Designing a minibinder against a DUF177 domain-containing protein

A leucine, the second of an adjacent pair on a helix, stands out at this site on the DUF177 domain-containing protein from an Acholeplasmataceae bacterium. The pair offers a hydrophobic patch among acidic residues, and the 93-residue starting binder faces the site with helices 1 and 3.

Target: MKWSLQQLHKHNGKPFSFSGTFNFEKEIENISDILGISEVEVEGIGRNVFEDDFKFDLHIRATLTLEDARTLEPVLYPLDLEVSEVFSTNPDNADAYFVEKNTIDLRPLVWECILLEKPMRIVKEEVTDN

Starting design: QDLAAADAEAEREIADILLDAMKRRLNRARRDRARRASSPEEERRAEQAYRRRLDSYYERRARIERTDFGDRDEADRALSMLQDFLKYLLRQQ

The two are predicted to dock like this:
């Protein structure tokens, strides 16, 4: 799920749909409370909204295998996320992802969304089986 | 150990990623509130709220910079703090 701006402009401002998967198994190798991650399924719609600004609406699905901080047992944590983000060539657009080398790549965005949704480690007072 | 050092580095990188994402959400909220403002007073209130949230963001970024991610209790408290800040930001939408 990576496009050049030229490829994106071929849609002439019309929305376009896409789907695919990401593998983040290497990214979790050094994250001690993430024991595993499924293939990350992404469905989305992209659209040119202004000049070289593109809006992406994503549906992200995955399952994390997390380590329970107290019992150390594996816990399955399903993710089902809906995300809307803008990519921009304007470095002053602080609420958008900056477009480098005229290429939009959804991989860093999808990884960020997973990290934002991951529950924090529970270390002292909670043993929860949910 | 080298494994423990690698884990601490990865968790600091996660904290930095989360902080960057939170700052983008703050800036989006600022733009959305400014666009909805219908008076100079509403504009001033929106800007003041943004400045308070931005100050809170930088305070948390500084705490992350001071956090010893090799200390498991410190790292866990730091990531918990970021999660709580994220929940706070989401309620303000």
């Amino acid at each position: 799920m990576k496009w050049s701006l030229q490829q994106l402009h071929k849609h002439n401002g019309k929305p376009f749909s896409f789907s695919g998967t990401f593998n983040f198994e290497k990214e979790i190798e050094n994250i001690s409370d993430i024991l595993g991650i499924s293939e990350v399924e992404v469905e989305g719609i992209g659209r040119n909204v202004f000049e070289d600004d593109f809006k992406f609406d994503l549906h992200i699905r995955a399952t994390l295998t997390l380590e329970d901080a107290r019992t150390l047992e594996p816990v399955l944590y399903p993710l089902d996320l809906e995300v809307s983000e803008v990519f921009s060539t304007n470095p002053d657009n602080a609420d958008a992802y900056f477009v480098e080398k005229n290429t939009i790549d959804l991989r860093p965005l999808v990884w960020e969304c997973i990290l934002l949704e991951k529950p924090m480690r529970i270390v002292k007072e909670e043993v929860t089986d949910n | 150990q080298d494994l423990a050092a690698a884990d601490a580095e990865a968790e600091r990188e996660i904290a930095d990623i989360l902080l960057d994402a939170m700052k983008r959400r703050l800036n989006r909220a600022r733009r959305d509130r400014a666009r909805r403002a219908s008076s100079p007073e509403e504009e001033r209130r929106a800007e003041q709220a943004y400045r308070r949230r931005l100050d809170s963001y930088y305070e948390r970024r500084a705490r992350i910079e001071r956090t010893d991610f090799g200390d498991r209790d410190e790292a866990d408290r730091a990531l918990s703090m970021l999660q709580d800040f994220l929940k706070y930001l989401l309620r303000q939408q």

All structures here, and the direction of every binding change, are computational predictions unconfirmed by measurement. Replacements are always in the binder, and each mutant is built from and compared with the best design so far.

1. A21V, N27H and R72V. On helix 1, A21 touches target E112 and L116, and N27 touches target A94 and D95; on helix 3, R72 lies near the like charge of target R121. The mutant is inferior by the score and is dropped. It has no reliable pose. Branched valine may crowd position 21, but nothing isolates that effect.

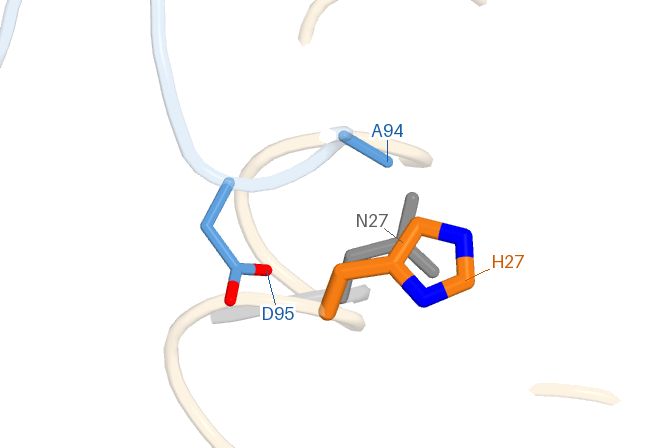
N27H near target A94 and D95, with the old side chain gray, the new one orange and target residues blue. Each close-up shows one of several predicted models, with close polar atoms joined by dashes; only those that persist from model to model count as bonds in the text.

2. A6N, R25Q and R72I. Helix 1 residues A6 and R25 graze target N30 and L116, respectively, while R72 sits near target R121. Predicted affinity is lower, so the starting design stays. The binder cannot be placed with confidence, and those marginal contacts do not explain why.

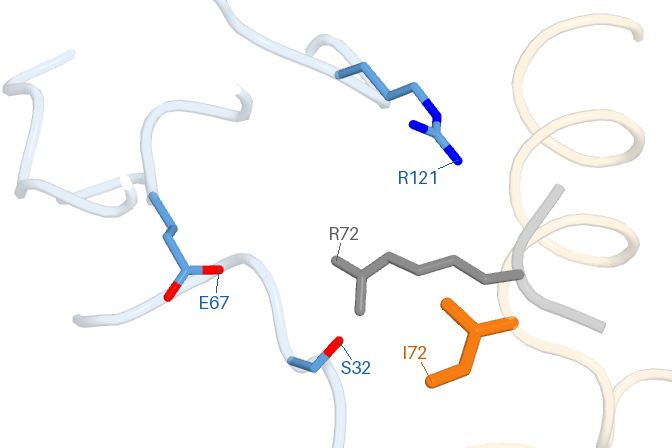
R72I with target S32, E67 and R121.

3. L18F. This helix 1 leucine rests on the target's L115 and L116. The replacement is computed to be favorable and is kept. Phenylalanine holds both leucines and also reaches target M120, so the ring probably covers the hydrophobic patch better. Binder Q83 gains a hydrogen bond to the backbone of target L116, while A21 loses its contact with that leucine.

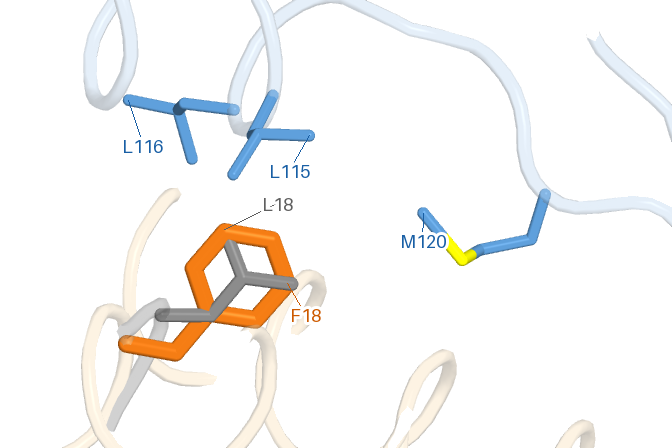
L18F with target L115, L116 and M120.

4. A6V, R24F and R28K, all on helix 1. A6 skims target N30. R24 lies against target D95 and Y97, hydrogen-bonds to Y97 and forms a salt bridge with E112. R28 pairs with target E85 and contacts D95, including a backbone hydrogen bond. Predicted affinity is much lower, and the mutant is discarded. No dependable pose emerges; removing the charge of R24 from an acidic surface is a plausible contributor.

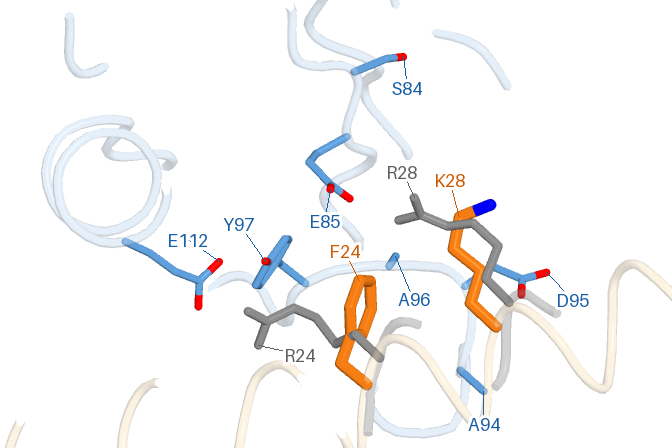
R24F and R28K with target E85, D95, Y97 and E112.

5. D7Q. Early in helix 1, D7 leans on the target's loop residue N30. This mutant is superior by the score and becomes the best design so far. Glutamine touches the same residue, so the contacts leave the gain unexplained.

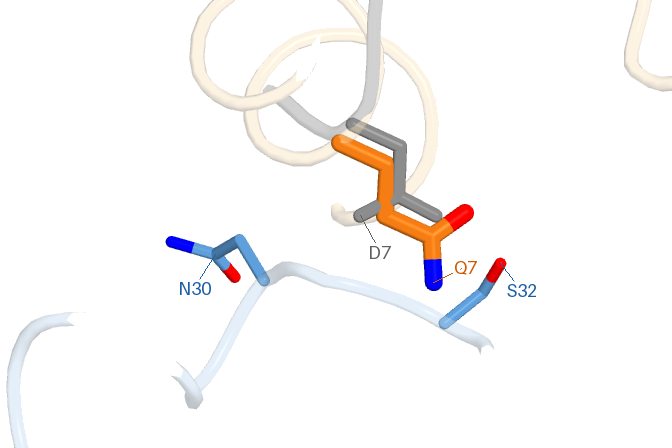
D7Q with target N30 and S32.

6. E11Q and K23E. On helix 1, E11 only brushes target S32, and K23 has no lasting contact. The pair is computed to be favorable, and both carry forward. Neither new residue steadily touches the target, and binder R24 loses its hydrogen bond to target Y97. Any benefit seems indirect, perhaps through the charge distribution along the helix.

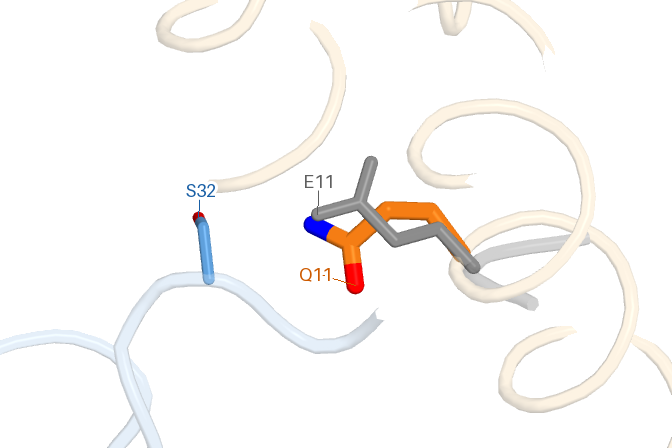
E11Q with target S32.

7. N27H, now alone. N27 sits against A94 and D95 in a target loop. Predicted affinity is about the same, and the replacement is not adopted. Histidine meets the same residues, apparently doing much the same job as asparagine.

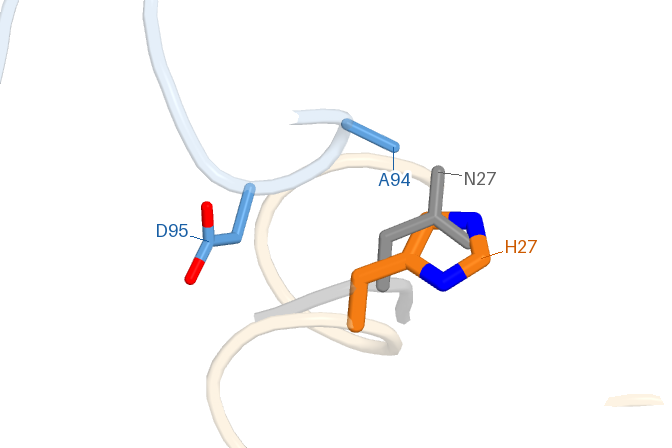
N27H with target A94 and D95.

8. R53N, D76N and L86R. R53 on helix 2 has no steady partner on the target; on helix 3, D76 grazes target M120 and L86 rests on target L116. Predicted affinity is higher, and all three are kept. R86 retains the packing and adds a hydrogen bond to the target's L116 backbone and a salt bridge with its E117. Neither asparagine makes steady contact, so arginine is the likeliest contributor, though it is not isolated. Helix 1 adjusts too: I17 and A21 gain target L116, while R25 loses a salt bridge with target E85.

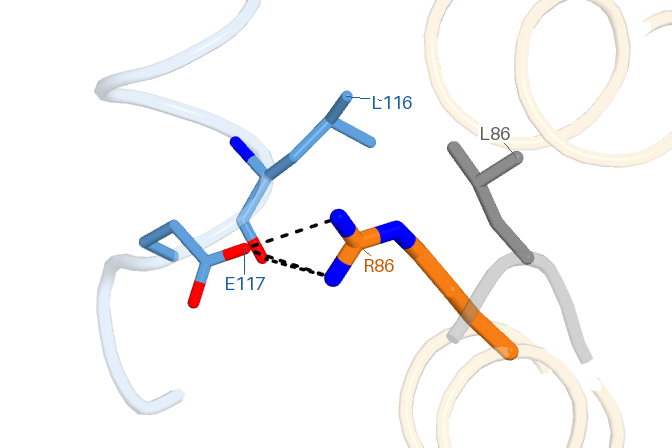
L86R with target L116 and E117.

9. N27H, Y50F and R86A. N27 now touches only target A94, Y50 on helix 2 makes no steady contact, and R86 engages target L116 and E117. The combination is superior by the score and carries forward. H27 reaches target A94 and D95, whereas A86 scarcely meets L116. Binder F18, A21 and S80 gain packing against target L115, E112 and M120, respectively. This resettling may outweigh the lost contacts, and it suggests that the R86 salt bridge is dispensable.

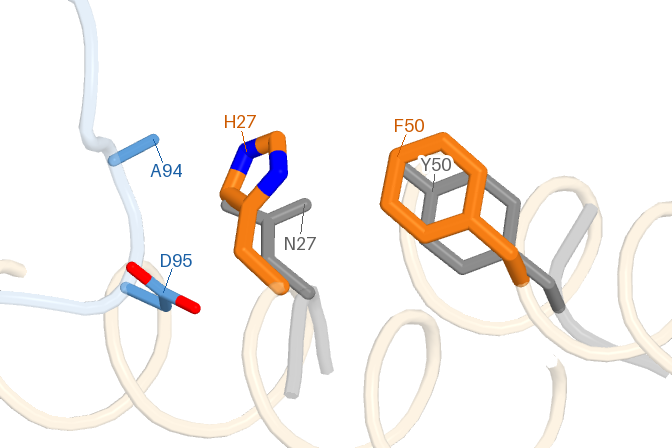
N27H and Y50F, with target A94 and D95.

10. I17P and R24A. On helix 1, I17 touches target E112, while R24 pairs with that glutamate and lies along target D95, A96 and Y97. The mutant is computed to be strongly unfavorable and is dropped. The pose shifts: P17 meets target I31 and L115, A24 holds nothing steadily, and binder A6, Q7 and A10 leave target N30. Proline probably distorts the helix, and alanine can supply neither the reach nor the charge of arginine.

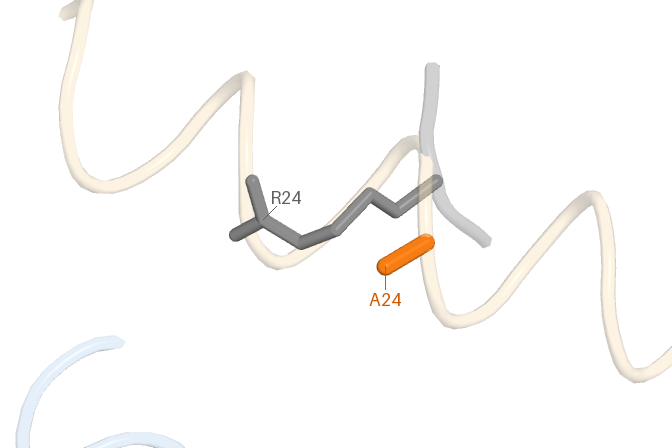
R24A, with the old binder laid onto the new pose and no target residue close enough to draw.

11. D73A, N76D and S80A, all on helix 3. D73 has no stable target contact, N76 brushes target M120, and S80 rests against it. Predicted affinity is essentially unchanged, and none is kept. A80 still touches the methionine, while A73 and D76 make no steady contact, suggesting that the serine hydroxyl matters little.

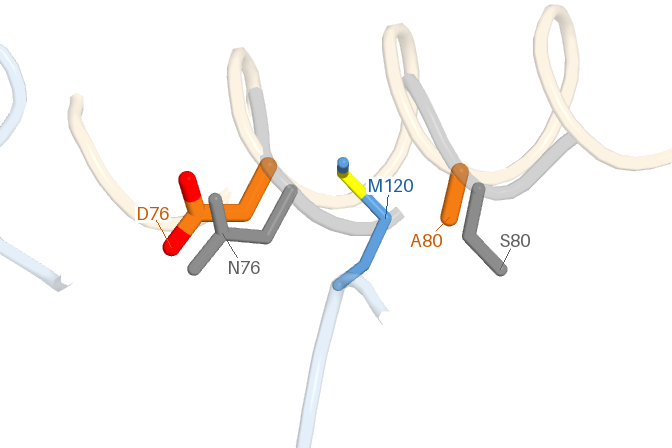
S80A and N76D with target M120.

12. A6Q, A21M and Q83Y. A6 touches target N30, and A21 target E112. On helix 3, Q83 hydrogen-bonds to the target backbone at L116 and K118 and lies against L116 and M120. The mutant is far inferior by the score and is rejected. It lacks a trustworthy pose. All three side chains grow, so crowding is possible, and tyrosine is unlikely to reproduce the amide's hydrogen bonds.

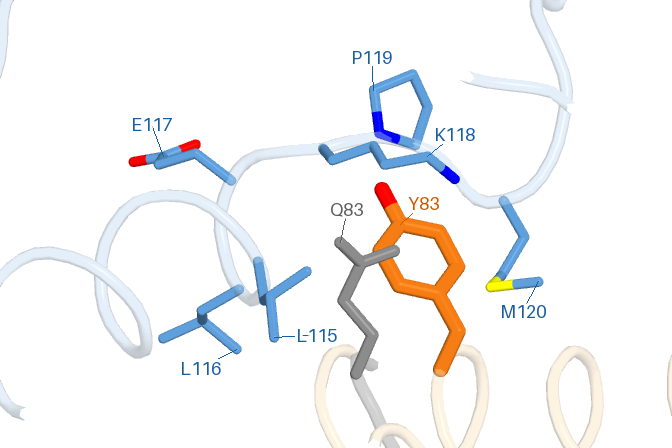
Q83Y with target L115 through M120.

13. N76D, on its own. N76 makes glancing contact with target M120. The replacement is computed to be neutral, so asparagine stays. Aspartate is just as peripheral, which probably explains why its charge makes little difference.

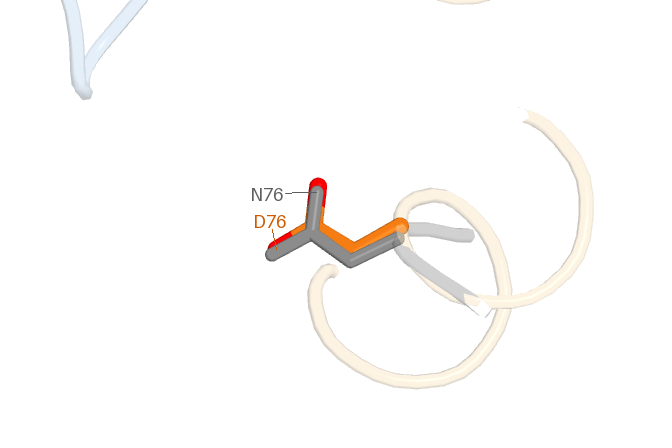
N76D, with no target residue near enough to draw.

14. A10K, R28L and Q83I. A10 on helix 1 touches target N30, R28 engages target E85 and D95, and Q83 bonds to the target backbone at L116 and K118. Predicted affinity is far lower, and the mutant is set aside. Its placement is uncertain. Leucine and isoleucine side chains cannot hydrogen-bond, so lost polar anchoring is a reasonable inference, though the lysine may also interfere.

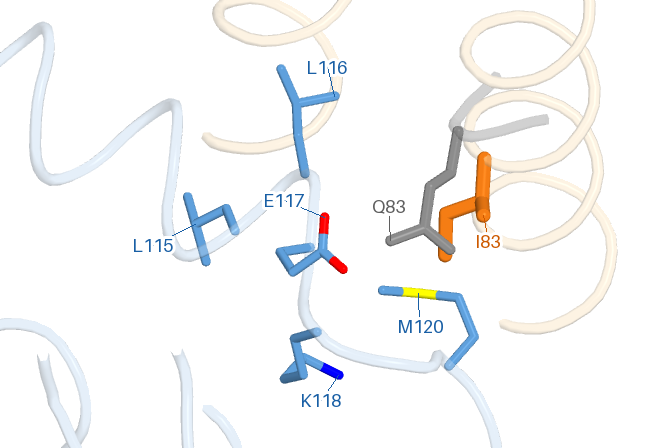
Q83I laid onto the earlier design's pose, with target L116, K118 and M120.

15. Q7E, R28Q and R72V. Q7 touches target N30, R28 engages target E85 and D95, and R72 now forms a salt bridge with target E67. The mutant is about level by the score and is not adopted. E7 hydrogen-bonds to target S32, and V72 loses contact. Q28 hydrogen-bonds to target E85 and the D95 backbone, while binder R24 gains a salt bridge with E85. Together these may compensate for the missing charge at position 28.

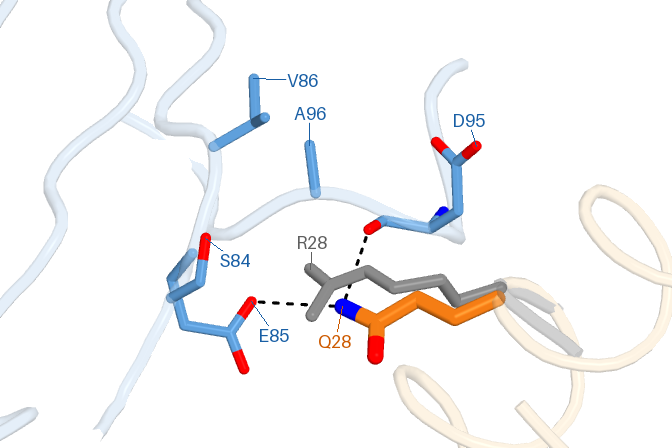
R28Q with target S84, E85, V86, D95 and A96.

16. F18L, H27S and R31Y. On helix 1, F18 spans target L115, L116 and M120, H27 touches target A94 and D95, and R31 pairs with that aspartate. The set is computed to be unfavorable and is dropped. L18 no longer reaches the methionine, S27 keeps both partners, and Y31 trades a salt bridge for a faint contact. Mutant 3 implicates the loss of phenylalanine, and the lost charge may add to it.

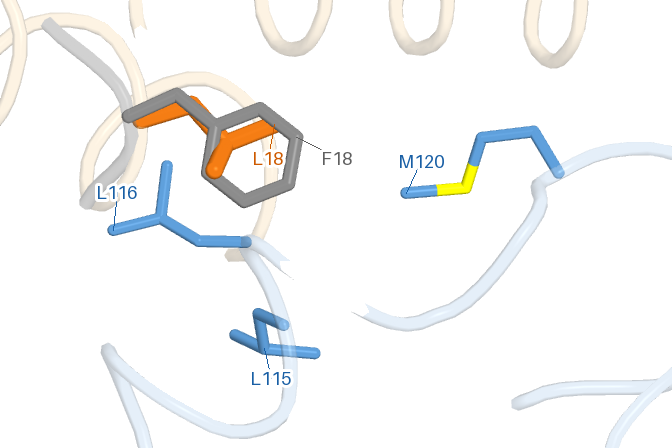
F18L with target L115, L116 and M120.

17. F18W, E23D and R28G. F18 covers target L115, L116 and M120, E23 skims target A94, and R28 holds target E85 and D95. Predicted affinity is lower, and none is kept. W18 retains target L116 and M120 but loses L115, and neither D23 nor G28 makes steady contact. Binder I14, A21 and M22 gain hydrophobic contacts, but R24 loses its salt bridge with target E112 and its packing against D95 and A96. Tryptophan may be too bulky, while glycine removes a polar anchor and may loosen the helix.

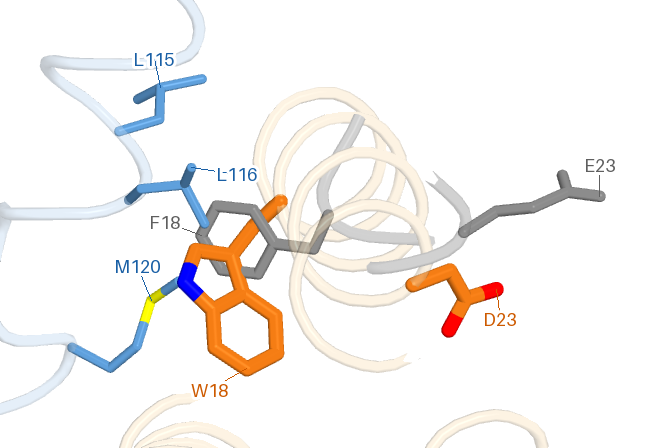
F18W and E23D with target L115, L116 and M120.

The best design overall is mutant 9, with far higher predicted affinity than the start and a confidently modelled interface. It carries D7Q, E11Q, L18F, K23E, N27H, Y50F, R53N, D76N and L86A.

Final design: QDLAAAQAEAQREIADIFLDAMERRLHRARRDRARRASSPEEERRAEQAFRRNLDSYYERRARIERTDFGDRDEANRALSMLQDFAKYLLRQQ

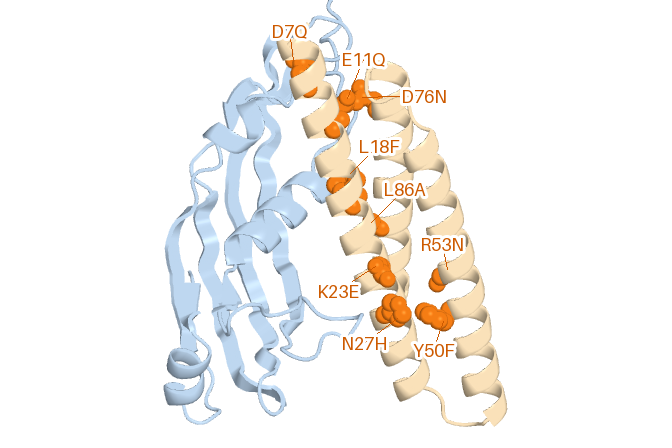
The final complex, with the target pale blue, the binder pale orange and side chains that differ from the start as orange spheres.

The predictions favor a hydrophobic center flanked by polar anchors. At binder position 18, phenylalanine spans target L115, L116 and M120, supported by I14 against target I31 and L115. The target's acidic E85, D95 and E112 suit arginines at binder positions 24, 28 and 31, although a hydrogen-bonding glutamine appears acceptable at 28. Glutamine at 83 holds the target backbone, and glutamine at 7 is preferred to aspartate beside target N30. Positions 76, 80 and 86 appear more permissive.

The predictions argue against proline or glycine within helix 1, larger side chains at A6, A10 and A21, and losing the polar contacts of R24, R28 or Q83. These cautions all come from combined replacements, so the share of each position remains uncertain.